# Mutating a nanobody against a Klebsiella Abi family protein

The target is an Abi family protein from Klebsiella pneumoniae, possibly a single domain of it: MSDLIPYQKPYQSSSDLCQKLQRDGLTIADVDNARKVLERCSYYRFKAYLIPFRDEATRRYYPEATFDKAHELYLFDQELRLLVLN

The starting nanobody, numbered sequentially along its chain: QVQLVESGGGSVQPGESLRLSCQASGRISSLQVMAWYRQAPGKQRELVARINSNGDEFYGDSAWGRFTISRDNTRNTVYLQMTSLNVEDTAVYYCNGARKPSPTSADYDFYWGRGTQVTVSS

Modelled complex:
Amino acid sequence: MSDLIPYQKPYQSSSDLCQKLQRDGLTIADVDNARKVLERCSYYRFKAYLIPFRDEATRRYYPEATFDKAHELYLFDQELRLLVLN
Amino acid sequence: QVQLVESGGGSVQPGESLRLSCQASGRISSLQVMAWYRQAPGKQRELVARINSNGDEFYGDSAWGRFTISRDNTRNTVYLQMTSLNVEDTAVYYCNGARKPSPTSADYDFYWGRGTQVTVSS
């Protein structure tokens, strides 16, 4: 029975992380895509790109903060780092 | 451009129910996210409920178990069914929508209604 249900996410699954981000007020328009992105990216590293979208005093994301914009920032930064190394 | 107009607010007694409506001037099927926010006097605006275009629903802590969000694309309307209201639910309730201007954009256009007042008092 266990070999029919793959081991998923040992600690803080990408699904749990999406729930936490939404609880904190982040808009995630496509949760399935966000889960896949978080599975490919270390959340530890990804969360740095969420900081600009969160109110420091309340620890809540601004109403117009979106996962897609944070992901765009992440991808842009990765692209910039590759250009600098070359 | 999308206009959002809320209705259904009013004064009720604790324990009663209200249904808020948000009518859009454009097709709500083009909006990736619709949401209800609320703002009580002296407090910051907070998420009440969100519904994505695929029907996924999410509820803020204050609404969980008592409120239900739904959308009707045919009527271009999003609803918030509120039950078991208490005084702490007194606030202006705002409809919010988010639309991608193109399929590949990470930027969204956001639309806000003017709000509808809900007052719960005995």

Nothing here is measured: every structure and every effect on binding is a computed prediction.

Trial 1. We mutate the nanobody's phenylalanine 58 to asparagine and alanine 106 to serine. Phe58, in CDR2, lies against the target's Gln19, Gln22 and Arg23, and Ala106, in CDR3, against its Asp68 and Glu72. Predicted affinity is far lower, and no reliable binding geometry emerges. Both mutations make a nonpolar contact polar, but we cannot separate their effects.

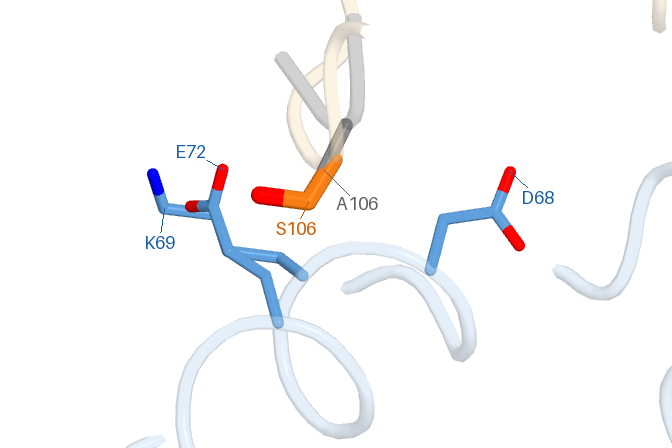
Alanine 106 to serine, overlaid on the earlier pose near Asp68, Lys69 and Glu72, with the old side chain gray, the new one orange and target residues blue. These views use one predicted model apiece and draw its polar contacts as dashes; only those that persist from model to model count as bonds in the text.

Trial 2. Next we change aspartate 56 to tryptophan, at a CDR2 position that only grazes the target's Val31. The variant ranks far lower, with no dependable pose. Tryptophan could in principle cover a valine, but the large ring may not fit, or the loop may need its aspartate.

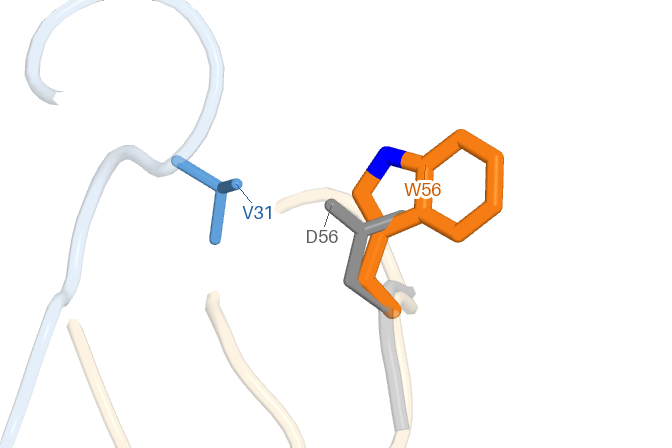
Aspartate 56 to tryptophan, overlaid on the earlier pose beside target Val31.

Trial 3. Here we mutate arginine 50 to asparagine and lysine 100 to arginine. Arg50, in CDR2, rests on the target's Thr27 and hydrogen-bonds to it and to the Leu26 backbone. Lys100, in CDR3, forms a salt bridge with target Asp68. Predicted affinity increases, and this becomes the working design. Asn50 merely brushes Gln22, while Arg100 keeps the salt bridge. The nanobody's Ala106 gains contact with Lys69, and its Asn52 loses a hydrogen bond to the Ile28 backbone. Arginine's broad charged group may suit Asp68 better, but neither mutation can be credited alone.

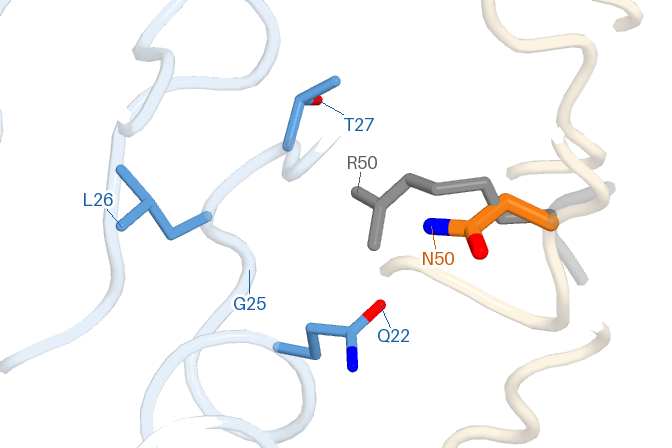
Arginine 50 to asparagine, with target Gln22, Gly25, Leu26 and Thr27.

Trial 4. We take arginine 100 to isoleucine and alanine 106 to glutamate. Arg100 pairs with the target's Asp68, and Ala106 sits against Asp68, Lys69 and Glu72. The pair is expected to reduce affinity sharply, and the complex cannot be placed with confidence. Removing a positive charge and adding a negative one beside two target carboxylates could each be costly.

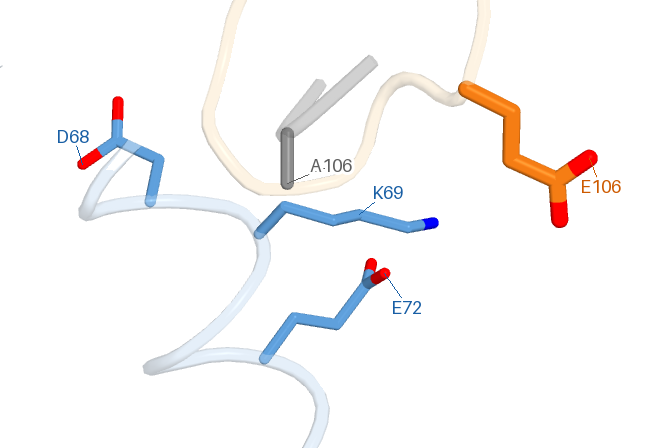
Alanine 106 to glutamate, overlaid on the earlier pose by target Asp68, Lys69 and Glu72.

Trial 5. Now we change valine 33 to tyrosine and tyrosine 108 to leucine. Val33, in CDR1, contacts the target's Thr27 and Ala29. Tyr108, in CDR3, covers Ala29, Thr66 and Asp68 and hydrogen-bonds to Asp68. Predicted affinity falls steeply, leaving no trustworthy pose. A ring may crowd position 33, and leucine cannot supply the hydrogen bond at 108; either could be responsible.

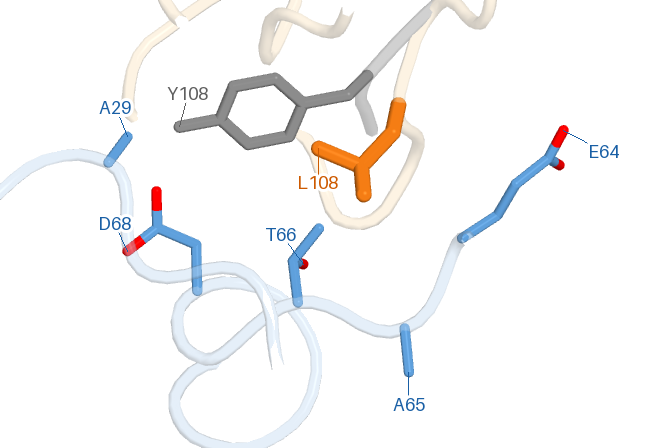
Tyrosine 108 to leucine, overlaid on the earlier pose with target Ala29, Glu64, Ala65, Thr66 and Asp68.

Trial 6. We mutate phenylalanine 58 to histidine, replacing the ring that lies along the target's Gln19, Gln22 and Arg23. This ranks far below the working design, and its placement is uncertain. Histidine is still aromatic but more polar, so a ring alone seems insufficient here.

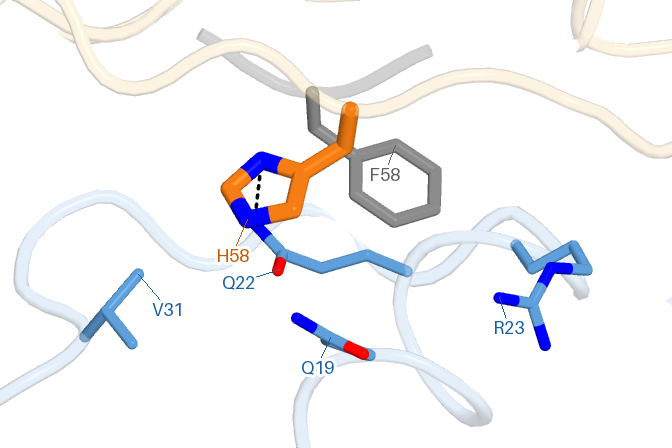
Phenylalanine 58 to histidine, with target Gln19, Gln22, Arg23 and Val31.

Trial 7. This mutation is valine 33 to serine, where the valine meets the target's Thr27 and Ala29. It is predicted to diminish binding greatly, and no convincing pose is found. Those loop residues both offer methyl groups, which a small polar serine probably covers poorly.

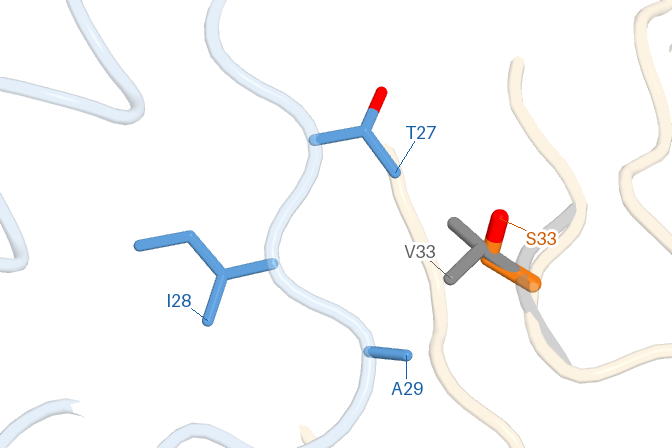
Valine 33 to serine, overlaid on the earlier pose near target Thr27, Ile28 and Ala29.

Trial 8. We change glutamine 32 to aspartate and alanine 106 to histidine. Gln32, in CDR1, just reaches the target's Ala29, while Ala106 touches Asp68, Lys69 and Glu72. Predicted affinity is lower. Asp32 remains marginal, and His106 contacts only Glu72. The larger side chain may sit less snugly on that helix, though the new charge at 32 could also contribute.

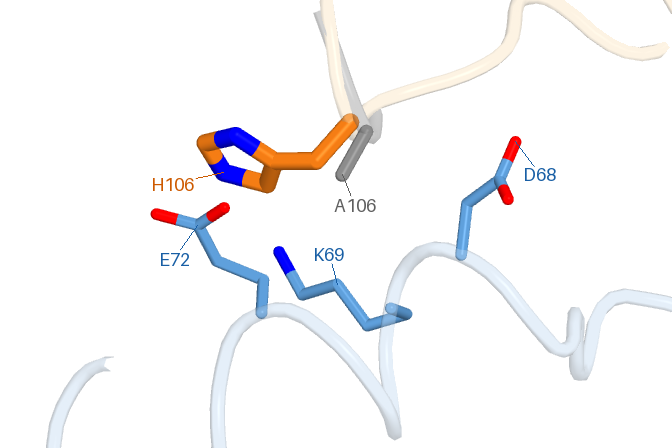
Alanine 106 to histidine, with target Asp68, Lys69 and Glu72.

Trial 9. We mutate phenylalanine 58 to glutamine, again opposite the target's Gln19, Gln22 and Arg23. Predicted affinity decreases a great deal, without a credible pose. An amide might seem a natural partner for these polar residues, but their side chains have hydrocarbon stems, which may be what position 58 rests on.

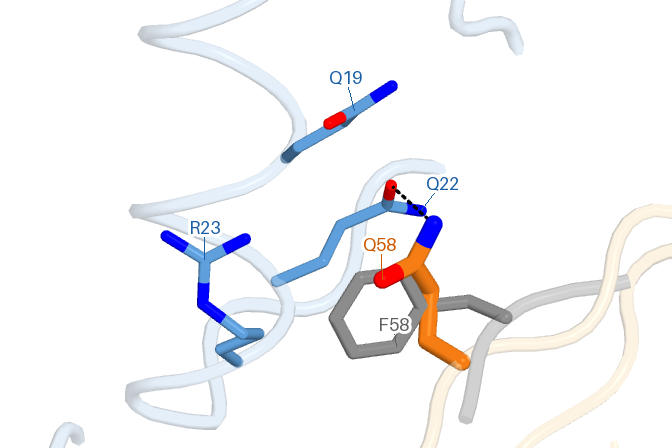
Phenylalanine 58 to glutamine, with target Gln19, Gln22 and Arg23.

Trial 10. In CDR3, we take phenylalanine 110 to leucine. The ring lies over the target's Glu64 and Thr66. The variant ranks much lower, and its binding geometry is unresolved. Since leucine is hydrophobic too, the ring's size or flat face probably matters, either against the target or in supporting CDR3.

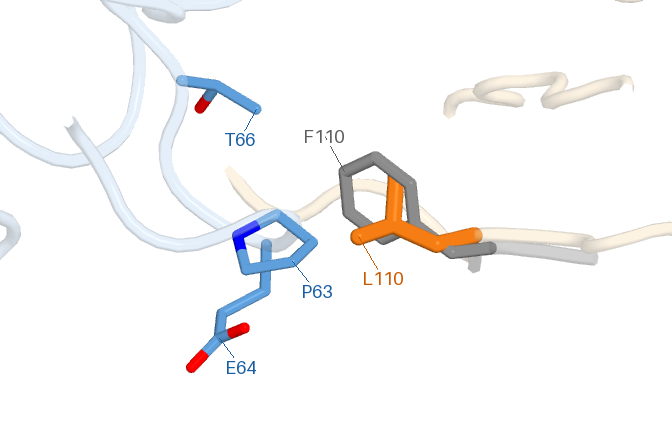
Phenylalanine 110 to leucine, with target Pro63, Glu64 and Thr66.

Trial 11. We change asparagine 50 to glycine, removing a side chain that has only a glancing contact with the target's Gln22. This is expected to reduce affinity severely, and no firm pose results. So faint a contact does not explain the loss. Perhaps glycine loosens the strand leading into CDR2.

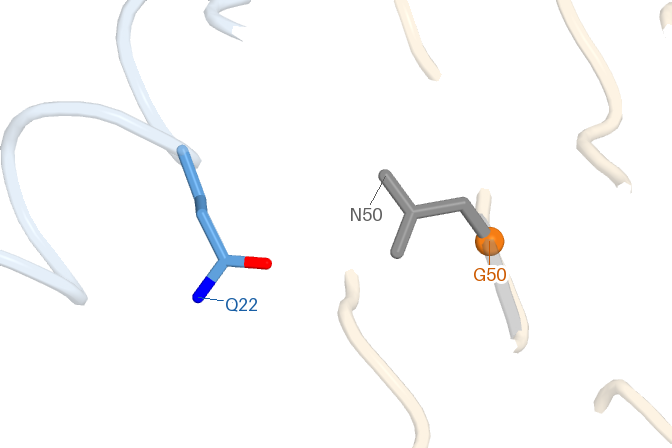
Asparagine 50 to glycine, overlaid on the earlier pose near target Gln22.

Trial 12. We mutate phenylalanine 58 to valine, at the contact with the target's Gln19, Gln22 and Arg23. Predicted affinity is higher, and valine joins Asn50 and Arg100 in the working design. Val58 touches only Gln22, but the nanobody's framework gains contacts: Gln44 hydrogen-bonds to target Asp55, and Leu47 meets Gly25. Less favorably, its Asp61 approaches the like-charged Asp24, and its Asn52 loses a hydrogen bond to the Ala29 backbone. A compact side chain that stays nonpolar may let the framework settle closer.

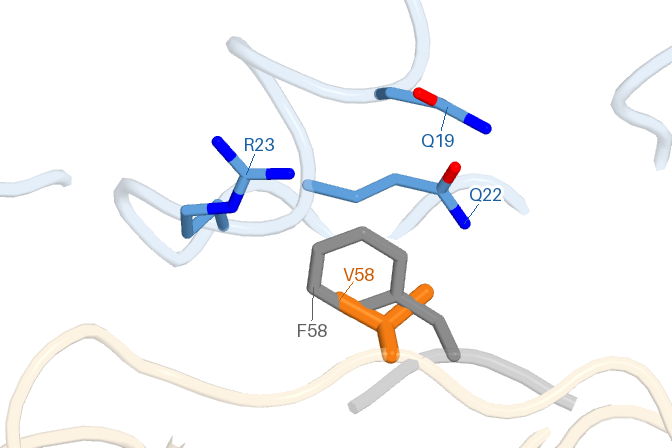
Phenylalanine 58 to valine, with target Gln19, Gln22 and Arg23.

Trial 13. Next is aspartate 107 to tyrosine. This CDR3 aspartate forms a salt bridge with the target's Lys69 but also sits near the negative Glu72. Predicted affinity decreases. Tyr107 lies against both residues and hydrogen-bonds to Glu72, Val58 reaches Arg23, and Asp61 leaves Asp24. However, the salt bridge is gone, as are Ala106's contact with Lys69 and a hydrogen bond from the nanobody's Tyr37 to the Pro63 backbone. Those losses apparently outweigh the new contacts and relieved repulsion.

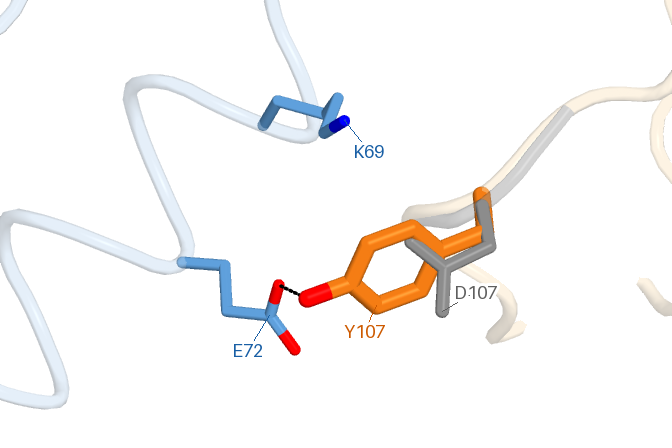
Aspartate 107 to tyrosine, with target Lys69 and Glu72.

Trial 14. We change arginine 100 to histidine, at the salt bridge with the target's Asp68. The mutation is predicted to diminish binding. His100 makes no consistent contact with the target, and the nanobody's Asp61 again moves away from Asp24. Shorter and mostly uncharged, histidine probably cannot pair with Asp68 as lysine and arginine do.

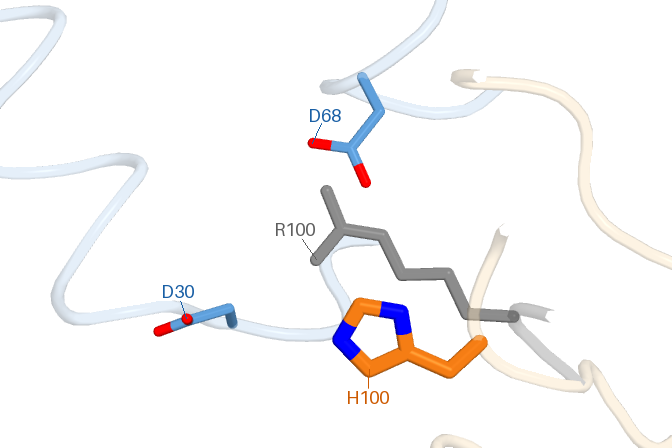
Arginine 100 to histidine, with target Asp30 and Asp68.

Trial 15. We mutate valine 33 to alanine, trimming the side chain that faces the target's Thr27 and Ala29. Predicted affinity is much lower. The nanobody shifts, and Ala33 now touches Asp30. Its Leu47 meets Gln22 and its Ala98 meets Ala29, but its Asp56 comes near the target's negative Asp32. Tyr37 loses Pro63, and Gln44 loses Asp55. Taken with the serine result, this suggests that valine's branched shape helps hold the nanobody in register.

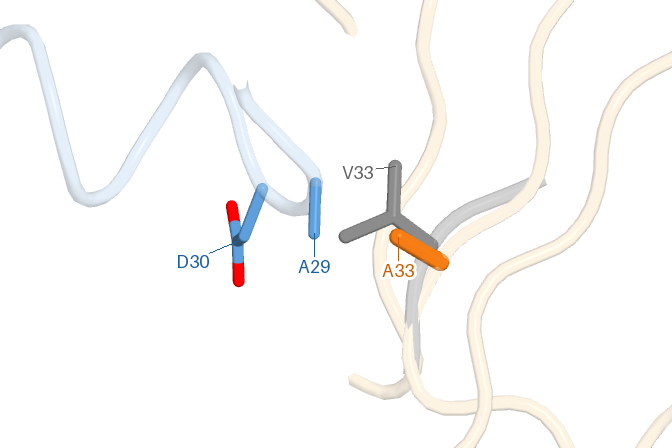
Valine 33 to alanine, with the old binder overlaid on the new pose near target Ala29 and Asp30.

Trial 16. We take valine 58 to arginine, where the valine rests against the target's Gln22. This ranks far lower and yields no secure pose. A long positive side chain may be repelled by the target's Arg23, and the result fits the apparent preference for nonpolar residues here.

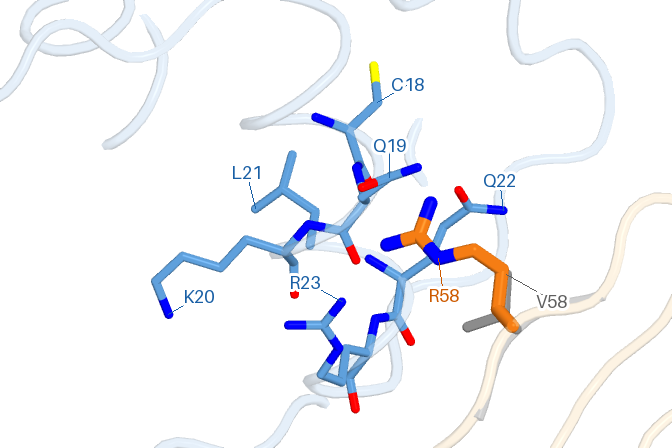
Valine 58 to arginine, overlaid on the earlier pose with target residues Cys18 through Arg23.

Trial 17. We change tyrosine 59 to aspartate, at a CDR2 position in only light contact with the target's Arg23. Predicted affinity drops sharply, and the pose is left in doubt. One might expect aspartate to attract the arginine, so the contacts offer little explanation. The tyrosine may instead support the nanobody's own fold.

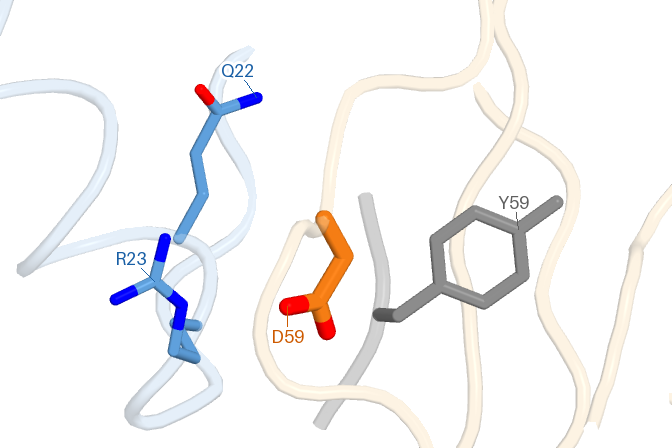
Tyrosine 59 to aspartate, overlaid on the earlier pose near target Gln22 and Arg23.

The best design overall comes from trial 12 and carries arginine 50 to asparagine, phenylalanine 58 to valine and lysine 100 to arginine. Its predicted affinity is far higher than that of the starting nanobody, although the modelled interface is only moderately certain.

Its sequence is: QVQLVESGGGSVQPGESLRLSCQASGRISSLQVMAWYRQAPGKQRELVANINSNGDEVYGDSAWGRFTISRDNTRNTVYLQMTSLNVEDTAVYYCNGARRPSPTSADYDFYWGRGTQVTVSS

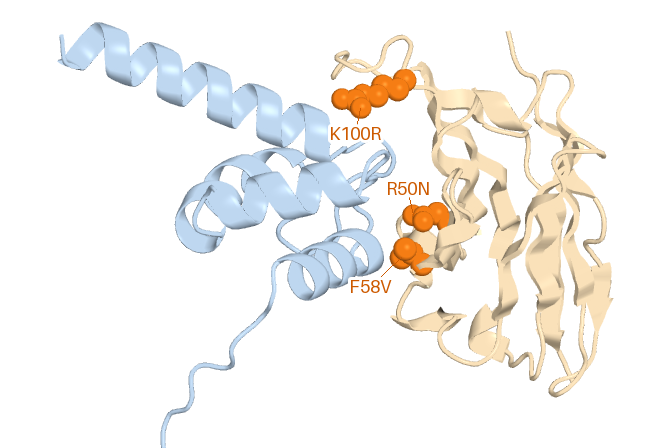
The whole final complex, with the target pale blue, the nanobody pale orange and side chains that differ from the start as orange spheres.

So what does this target want from a binder? At its Asp68 and Lys69, the predictions favor complementary charges: a long positive side chain at nanobody position 100 and aspartate at 107, even with Glu72 nearby. They favor phenylalanine at 110 over the target's Glu64 and Thr66. Ala106 and Tyr108 also lie against this region and seem worth keeping, though neither was mutated alone.

On the target's Thr27 and Ala29, the predictions favor valine at 33. Against Gln22, they favor a nonpolar residue at 58, with valine ahead of phenylalanine. The framework completes the modelled interface: Tyr37 and Trp112 meet the target's Pro63, Gln44 hydrogen-bonds to Asp55, Leu47 touches Gly25, and Glu46 and Asp61 form salt bridges with Arg60. None of these framework positions was varied.

The predictions argue against polar or charged residues at 58, smaller ones at 33, and giving up either CDR3 salt bridge. They also caution against assuming that a lightly touching residue is free to change, since glycine at 50, tryptophan at 56 and aspartate at 59 are each expected to reduce affinity greatly.